# Side-chain swaps in a nanobody against a Streptomyces ANTAR domain-containing protein

The target is an ANTAR domain-containing protein from Streptomyces.

Target sequence: MAFFAISRSRPLTLLSAADLATENERLERECEQLRRAVASHAVVDQALGAVVALGQIAPEEAWRALRDVSQRTNTKLRTVAEHVLAFAQGAELPEAERLELRRAIARYRR

Starting nanobody, numbered sequentially along the chain: QVQLVESGGGVVQPGRSLRLSCAASGSIGRVRTLGWYRQAPGKQRELVASIIVQLELTNYADSVKGRFTISRDNSKNTMYLQMNSLKPEDTAVYYCYALKVERGPSGRIDAYDYWGQGTQVTVSS

Predicted starting complex, target first:
Amino acid sequence: MAFFAISRSRPLTLLSAADLATENERLERECEQLRRAVASHAVVDQALGAVVALGQIAPEEAWRALRDVSQRTNTKLRTVAEHVLAFAQGAELPEAERLELRRAIARYRR
Amino acid sequence: QVQLVESGGGVVQPGRSLRLSCAASGSIGRVRTLGWYRQAPGKQRELVASIIVQLELTNYADSVKGRFTISRDNSKNTMYLQMNSLKPEDTAVYYCYALKVERGPSGRIDAYDYWGQGTQVTVSS
């Protein structure tokens, strides 16, 4: 069975059922990659929200605090965010990150 | 079992000071937040001050900033609220509070709170 498909960058073409199955698999992989990217940004955004709540500071200051911790401990921002979220859930922060987060929040509260 | 016991309340004139204490007994373990709440007659219970223990971060209600100070004695398992420049609107029952947060077996966050019985603070001329 042949199908017609529309592409943003191609003229209308005649596709077989096998061609449609291949294109669907490609699109499914692309959606999964996009879902993972969205999930990654969500972790940083959730950590931002945790720092806002814990430090009672504005979102911009909470962002700077996370960035400062990342830079001063030579730890990737996503990893710091994961540790902050785990801390919000009852885990302990690594000692270096604990000290730098405390200092960063203190800098931005006033 | 965990118990929180407040002390130090009383009747004082405006402008004076009081210091509240909260002693913890039992196997409280590691807590995330310690704090003080208060409830005035006819009003809802409100946060006065808190400490996020591991970060040593203190938070205060706007109405008490600059007048009240929360602190801990690490050696005595005791928390304090120093209340200076007391006003009639500070009249309330003051409660000691502890929040323990941990990840449960399924990865869910379990939160356990503990409350003291309260101590009366009355500020009147």

All structures here are modelled, and every effect on binding is an estimate that no experiment has tested.

1. The first step makes L57F and T58I in CDR2 of the starting binder, the initial reference. L57 rests against target I105, and the T58 backbone hydrogen-bonds to target R109. Assessed against the target, the variant shows a predicted loss in affinity and is set aside. It has no reliable modelled placement, so contacts cannot explain the loss.

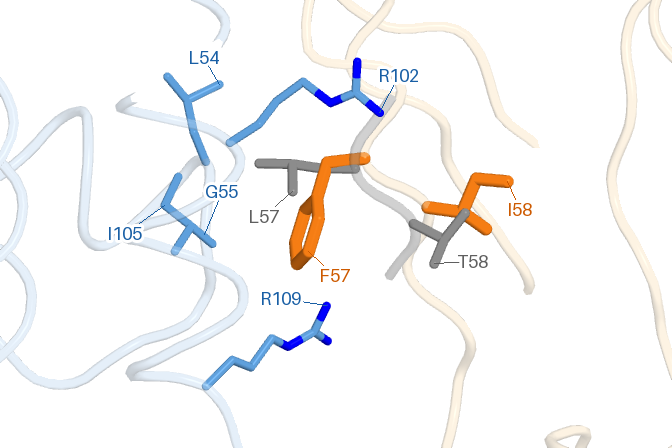
L57F and T58I, with old side chains in gray, new ones in orange, and target L54, G55, R102, I105 and R109 in blue. In every panel, a dashed line is a polar contact in that particular model; a bond that most other predictions lack is treated as absent in the text.

2. E56D and N59L also lie in CDR2, where E56 forms a salt bridge with target R102, and N59 touches target Q56 and hydrogen-bonds to target R109. The variant's predicted grip loosens, and the reference stands. Its position on the target is uncertain. The shorter aspartate may reach the arginine less well, and a leucine side chain cannot hydrogen-bond.

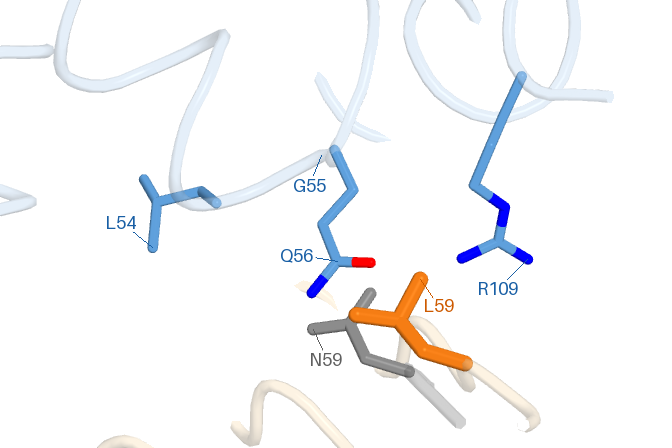
N59L beside target L54, G55, Q56 and R109.

3. R32Q in CDR1 accompanies I52V in CDR2. R32 hydrogen-bonds to the backbone of target A88, while I52 lies against target L54 and F87. After these swaps, computed affinity is about the same, and neither is kept. Q32 preserves the bond and adds contact with target L54, whereas V52 loses target F87. The bond evidently needs no positive charge.

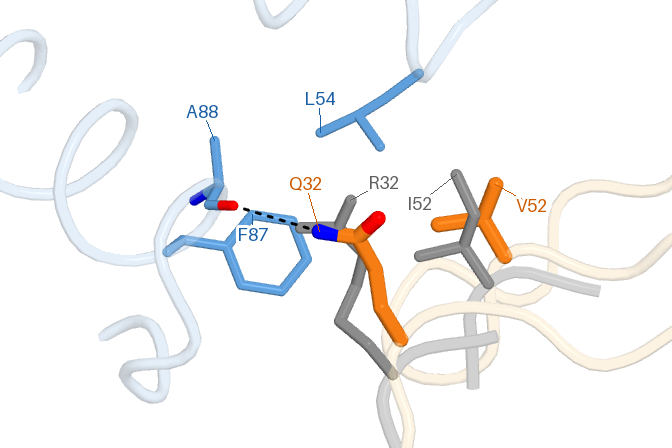
R32Q and I52V with target L54, F87 and A88.

4. Q54Y and N59T alter CDR2. Binder Q54 touches target F87, E92 and R98, hydrogen-bonding to the target's L93 backbone and, through its own backbone, to R98. N59 meets target Q56 and R109. Under this variant, interaction is expected to be disfavoured, so the reference remains. No dependable arrangement emerges, but a rigid tyrosine ring may struggle to reproduce glutamine's bonding geometry.

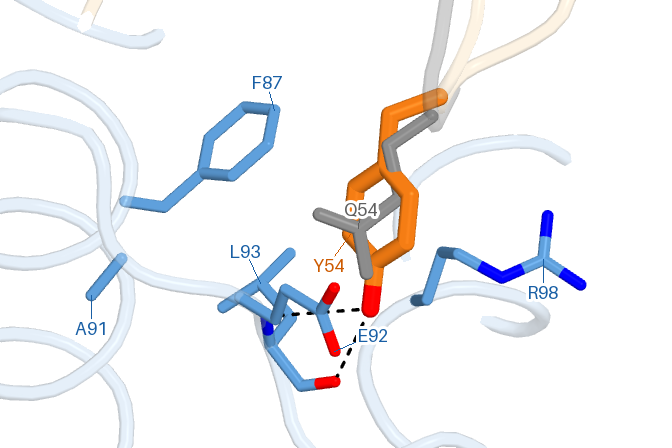
Q54Y among target F87, A91, E92, L93 and R98.

5. R30N and R32L replace CDR1 arginines. R30 has no lasting target contact, and R32 bonds to the backbone of target A88. The variant's affinity is estimated to be lower than that of the reference, and it is dropped. Its binding position is unresolved. Leucine's inability to donate a side-chain hydrogen bond may contribute, though R30N could matter too.

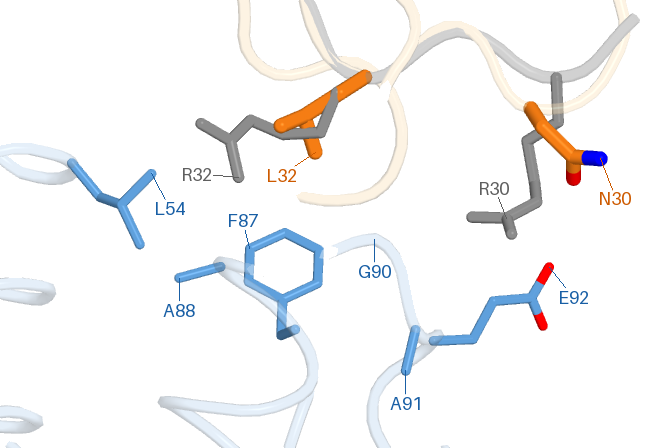
R30N and R32L laid onto the earlier design's pose, near target L54, F87, A88 and G90.

6. R32N in CDR1 comes with G107T in CDR3. R32 bonds to the backbone of target A88, while G107 has no stable partner. Set against the target, the variant shows a large predicted gain in affinity and becomes the reference. N32 keeps the bond and touches target L54, and T107 meets target A42 and D45. The binder shifts: its R30 now bonds to the backbones of target A88 and Q89, while its Q54 gives up packing against target E92 and R98 and the bond to L93. A shorter donor and added CDR3 surface may seat the binder better, but their contributions cannot be separated.

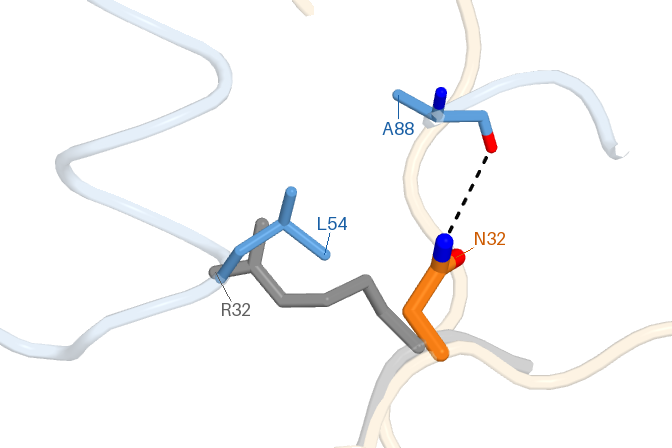
R32N with target L54 and A88, the old binder laid onto the new pose.

7. R30L in CDR1 is paired with R103W in CDR3. R30 bonds to the target backbone at A88 and Q89, and R103 bonds to target Q46 and, by its backbone, to Q89. The modelled grip loosens greatly, and both swaps are discarded. In a shifted pose, L30 merely touches target Q89, W103 spreads over target A50, L85, A88 and Q89, and binder N32 loses its hydrogen bond. The added nonpolar contact apparently cannot repay the lost polar anchoring.

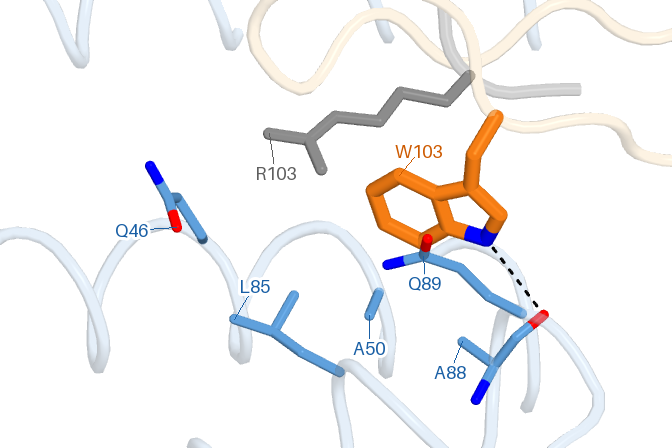
R103W with target Q46, A50, L85, A88 and Q89, the old binder laid onto the new pose.

8. R30S and L55G shorten side chains in CDR1 and CDR2. R30 holds target A88 and Q89, and L55 nestles against target F87, L101 and R102. After the swaps, predicted affinity is far lower, leaving the reference unchanged. The complex cannot be modelled with confidence. Glycine would plausibly leave a hydrophobic patch uncovered, and serine lacks arginine's reach.

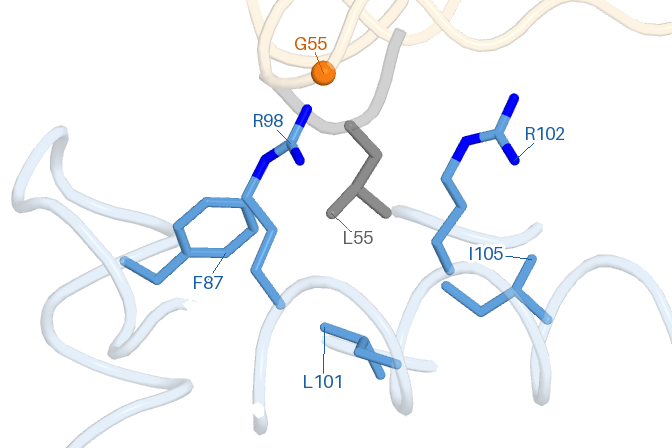
L55G laid onto the earlier design's pose, among target F87, R98, L101, R102 and I105.

9. R103L and A111T change CDR3, where R103 bonds to target Q46 and Q89, and A111 grazes target A53. Interaction is predicted to be favoured under this variant, which becomes the reference. L103 lies against target L85 and Q89, and T111 still only brushes target A53. Binder V101 gains contact with that alanine, while binder I52 loses its packing against target I105. Leucine may suit the nonpolar surface at target L85, although neither swap is tested alone.

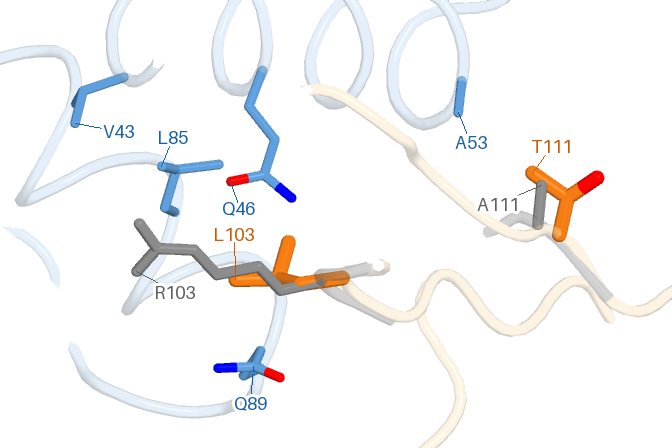
R103L and A111T with target V43, Q46, A53, L85 and Q89.

10. R30N and L103R replace the arginine bonded to target A88 and Q89 and the leucine against target L85 and Q89. Estimated affinity falls below that of the reference, which is retained. N30 makes no persistent contact, while R103 regains its bond to target Q46 and touches target L85. Asparagine is probably too short to stand in for R30, and undoing R103L may add to the cost.

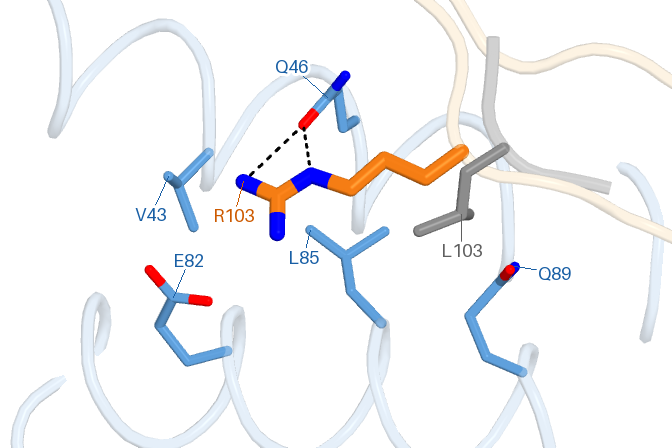
L103R near target V43, Q46, E82, L85 and Q89.

11. G104L and R108T affect CDR3 residues whose backbones hydrogen-bond to target Q46. Evaluated against the target, the variant shows a large computed loss in affinity and is not kept. Neither new residue holds a steady contact, binder S106 also loses its bond to target Q46, and binder L103 leaves target L85. Glycine may allow a loop shape that leucine cannot adopt, though R108T may be equally responsible.

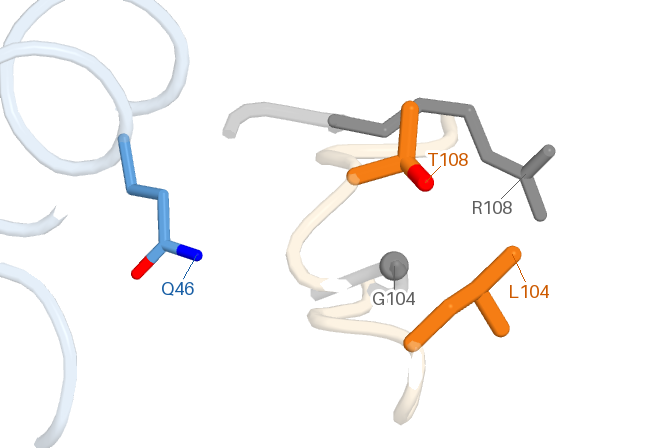
G104L and R108T around target Q46.

12. L57Y in CDR2 joins R108T in CDR3. L57 touches target R102, I105 and A106, and the R108 backbone bonds to target Q46. The grip is predicted to loosen sharply, so the reference holds. Both new residues keep those contacts, but binder T58 loses its backbone bond to target R109. The larger ring may displace its neighbour, yet the contacts hardly explain so large a loss.

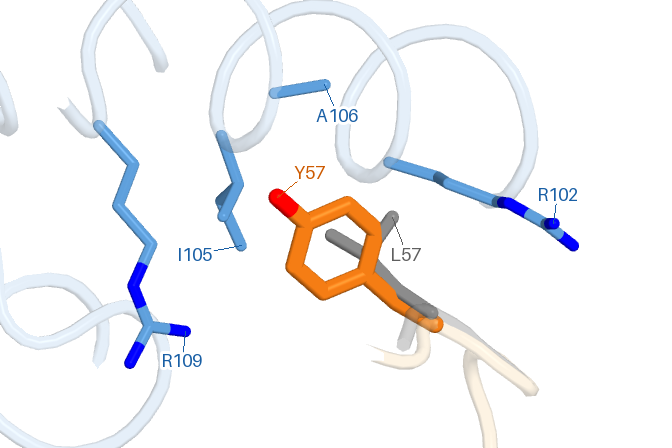
L57Y against target R102, I105, A106 and R109.

13. L55F and L57E replace the CDR2 leucines. L55 touches target F87, L101 and R102, with backbone bonds to target R98 and R102, and L57 covers target R102, I105 and A106. After these swaps, modelled affinity is much lower, and neither is carried forward. F55 spreads wider but loses the backbone bonds, E57 touches only target R102, and binder Q54 and T58 lose their bonds to target A91 and R109, respectively. Extra bulk may disturb the loop, and a carboxylate probably suits the nonpolar helix face poorly.

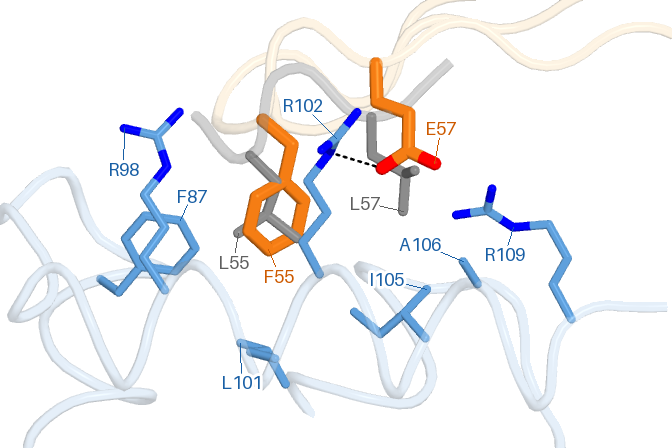
L55F and L57E along target F87, R98, L101, R102, I105, A106 and R109.

14. R30T is combined with T58W. R30 bonds to target A88 and Q89, and the T58 backbone to target R109. Under this variant, binding is expected to be disfavoured, and the reference stays. W58 keeps the backbone bond, whereas T30 has no lasting partner. The lost arginine contacts offer the simplest explanation, without excluding a cost from tryptophan.

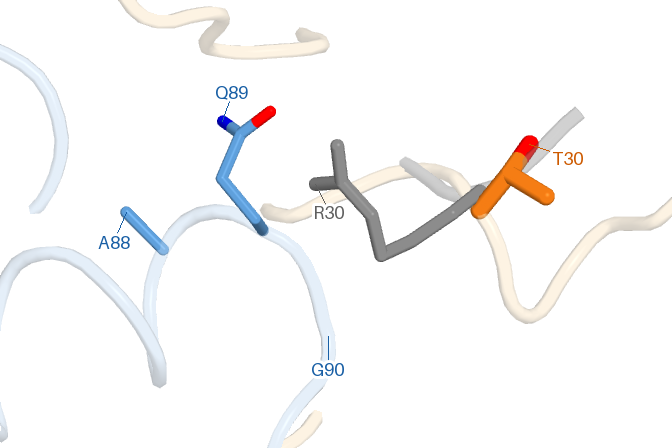
R30T beside target A88, Q89 and G90.

15. L57T in CDR2 comes with L99F in CDR3. L57 covers target R102, I105 and A106, while L99 skims target A53 and Q56. Affinity is estimated to be lower than the reference's, and the variant is dropped. T57 only brushes target R102 and R109. F99 settles against target A53, and binder V101 moves from there to target L54. Threonine seems too small and polar to cover the helix as leucine does.

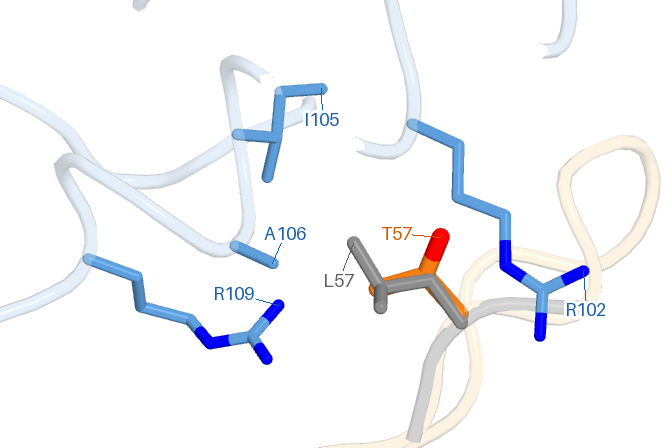
L57T with target R102, I105, A106 and R109.

16. R30S and Q54W span CDR1 and CDR2. R30 holds target A88 and Q89, while binder Q54 touches target F87 and G90 and bonds to the backbone of target A91. Judged against the target, the variant shows a large predicted loss in affinity and is discarded. W54 reaches target L54, F87, L93 and L101 and forms other hydrogen bonds, but the pose shifts. Binder S30 has no steady partner, N32 loses its bond to target A88, and binder L55 leaves target F87 and L101. Tryptophan appears to compete with its neighbour for the same patch.

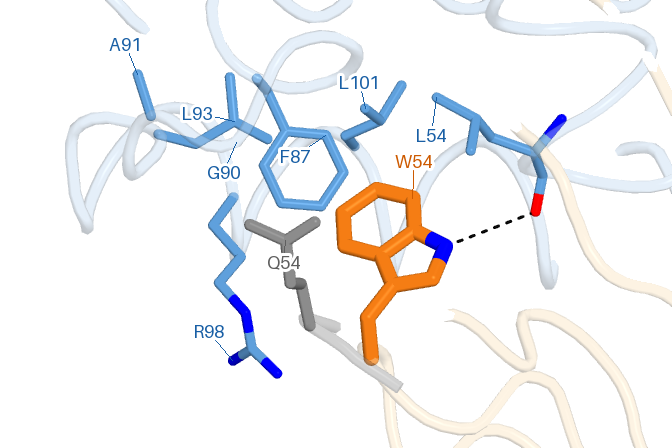
Q54W among target L54, F87, A91, L93, R98 and L101.

17. L55E in CDR2 accompanies T111Y in CDR3. L55 sits against target F87, L101 and R102, and T111 lightly contacts target A53. After the swaps, computed affinity is far lower, and the reference is unchanged. No trustworthy pose results. Burying a charge against hydrophobic residues is probably costly even with arginines nearby, while the tyrosine's effect is unknown.

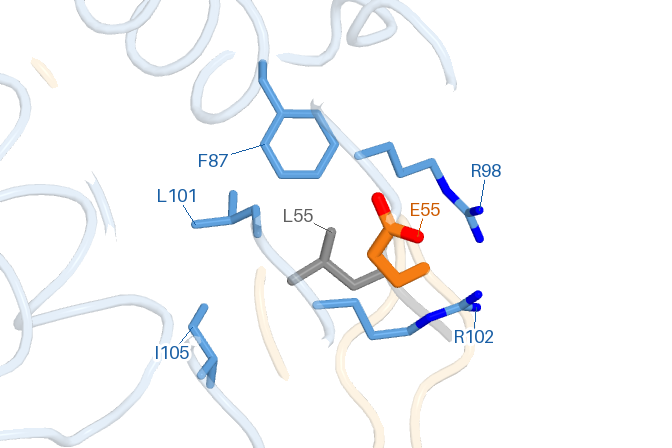
L55E laid onto the earlier design's pose, with target F87, R98, L101, R102 and I105.

18. I52P and L55V both fall in CDR2. I52 grazes target L54, G55 and I105, and L55 fills the patch at target F87, L101 and R102. The predicted grip loosens greatly, and neither swap is kept. The variant's placement is too uncertain to assign contacts. Proline may distort the start of the loop, and valine, although hydrophobic, may lack the necessary reach.

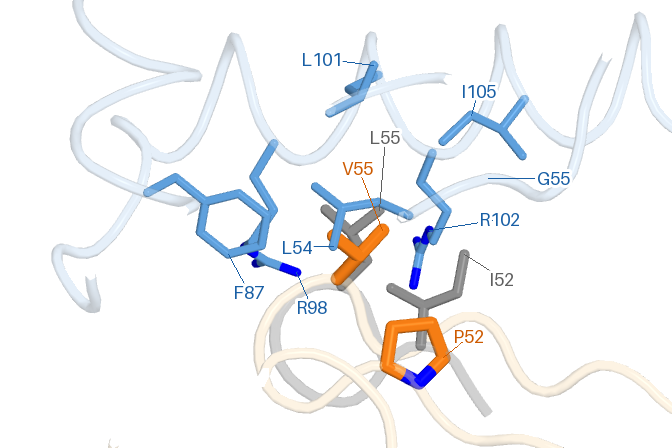
I52P and L55V near target L54, G55, F87, L101, R102 and I105.

The best design overall comes from step 9. It carries R32N, R103L, G107T and A111T, has a confidently modelled interface, and is predicted to bind far better than the starting nanobody.

Final sequence: QVQLVESGGGVVQPGRSLRLSCAASGSIGRVNTLGWYRQAPGKQRELVASIIVQLELTNYADSVKGRFTISRDNSKNTMYLQMNSLKPEDTAVYYCYALKVELGPSTRIDTYDYWGQGTQVTVSS

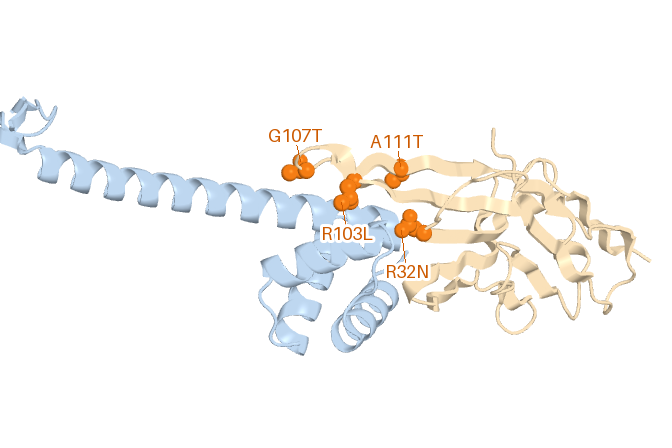
The whole final complex, with the target pale blue, the binder pale orange and the side chains that differ from the start as orange spheres.

The predictions favour a binder that engages this target with all three loops, although the paired swaps make each positional preference an inference. In CDR1 they favour hydrogen-bond donors facing the target backbone at A88 and Q89: a long arginine at position 30 and a compact asparagine at 32. In CDR2 they favour leucines at 55 and 57 over target F87, L101, I105 and A106, with glutamine at 54 bonding to target A91 and the backbone at 58 to target R109. In CDR3 they favour leucine at 103 against target L85, threonine at 107 against target A42 and D45, and a loop shape that presents the backbones of G104, S106 and R108 to target Q46. Binder V101 and I109 add nonpolar contact along the helix bearing that glutamine.

The same predictions argue against shortening binder R30, replacing G104 and R108, or placing proline at 52. They also disfavour charged or smaller residues at 55 and 57, and aromatic rings at 54, 55, 57 and 103. On this surface, a larger side chain that touches more of the target is not expected to help when hydrogen bonds to or from the backbone are lost along the way.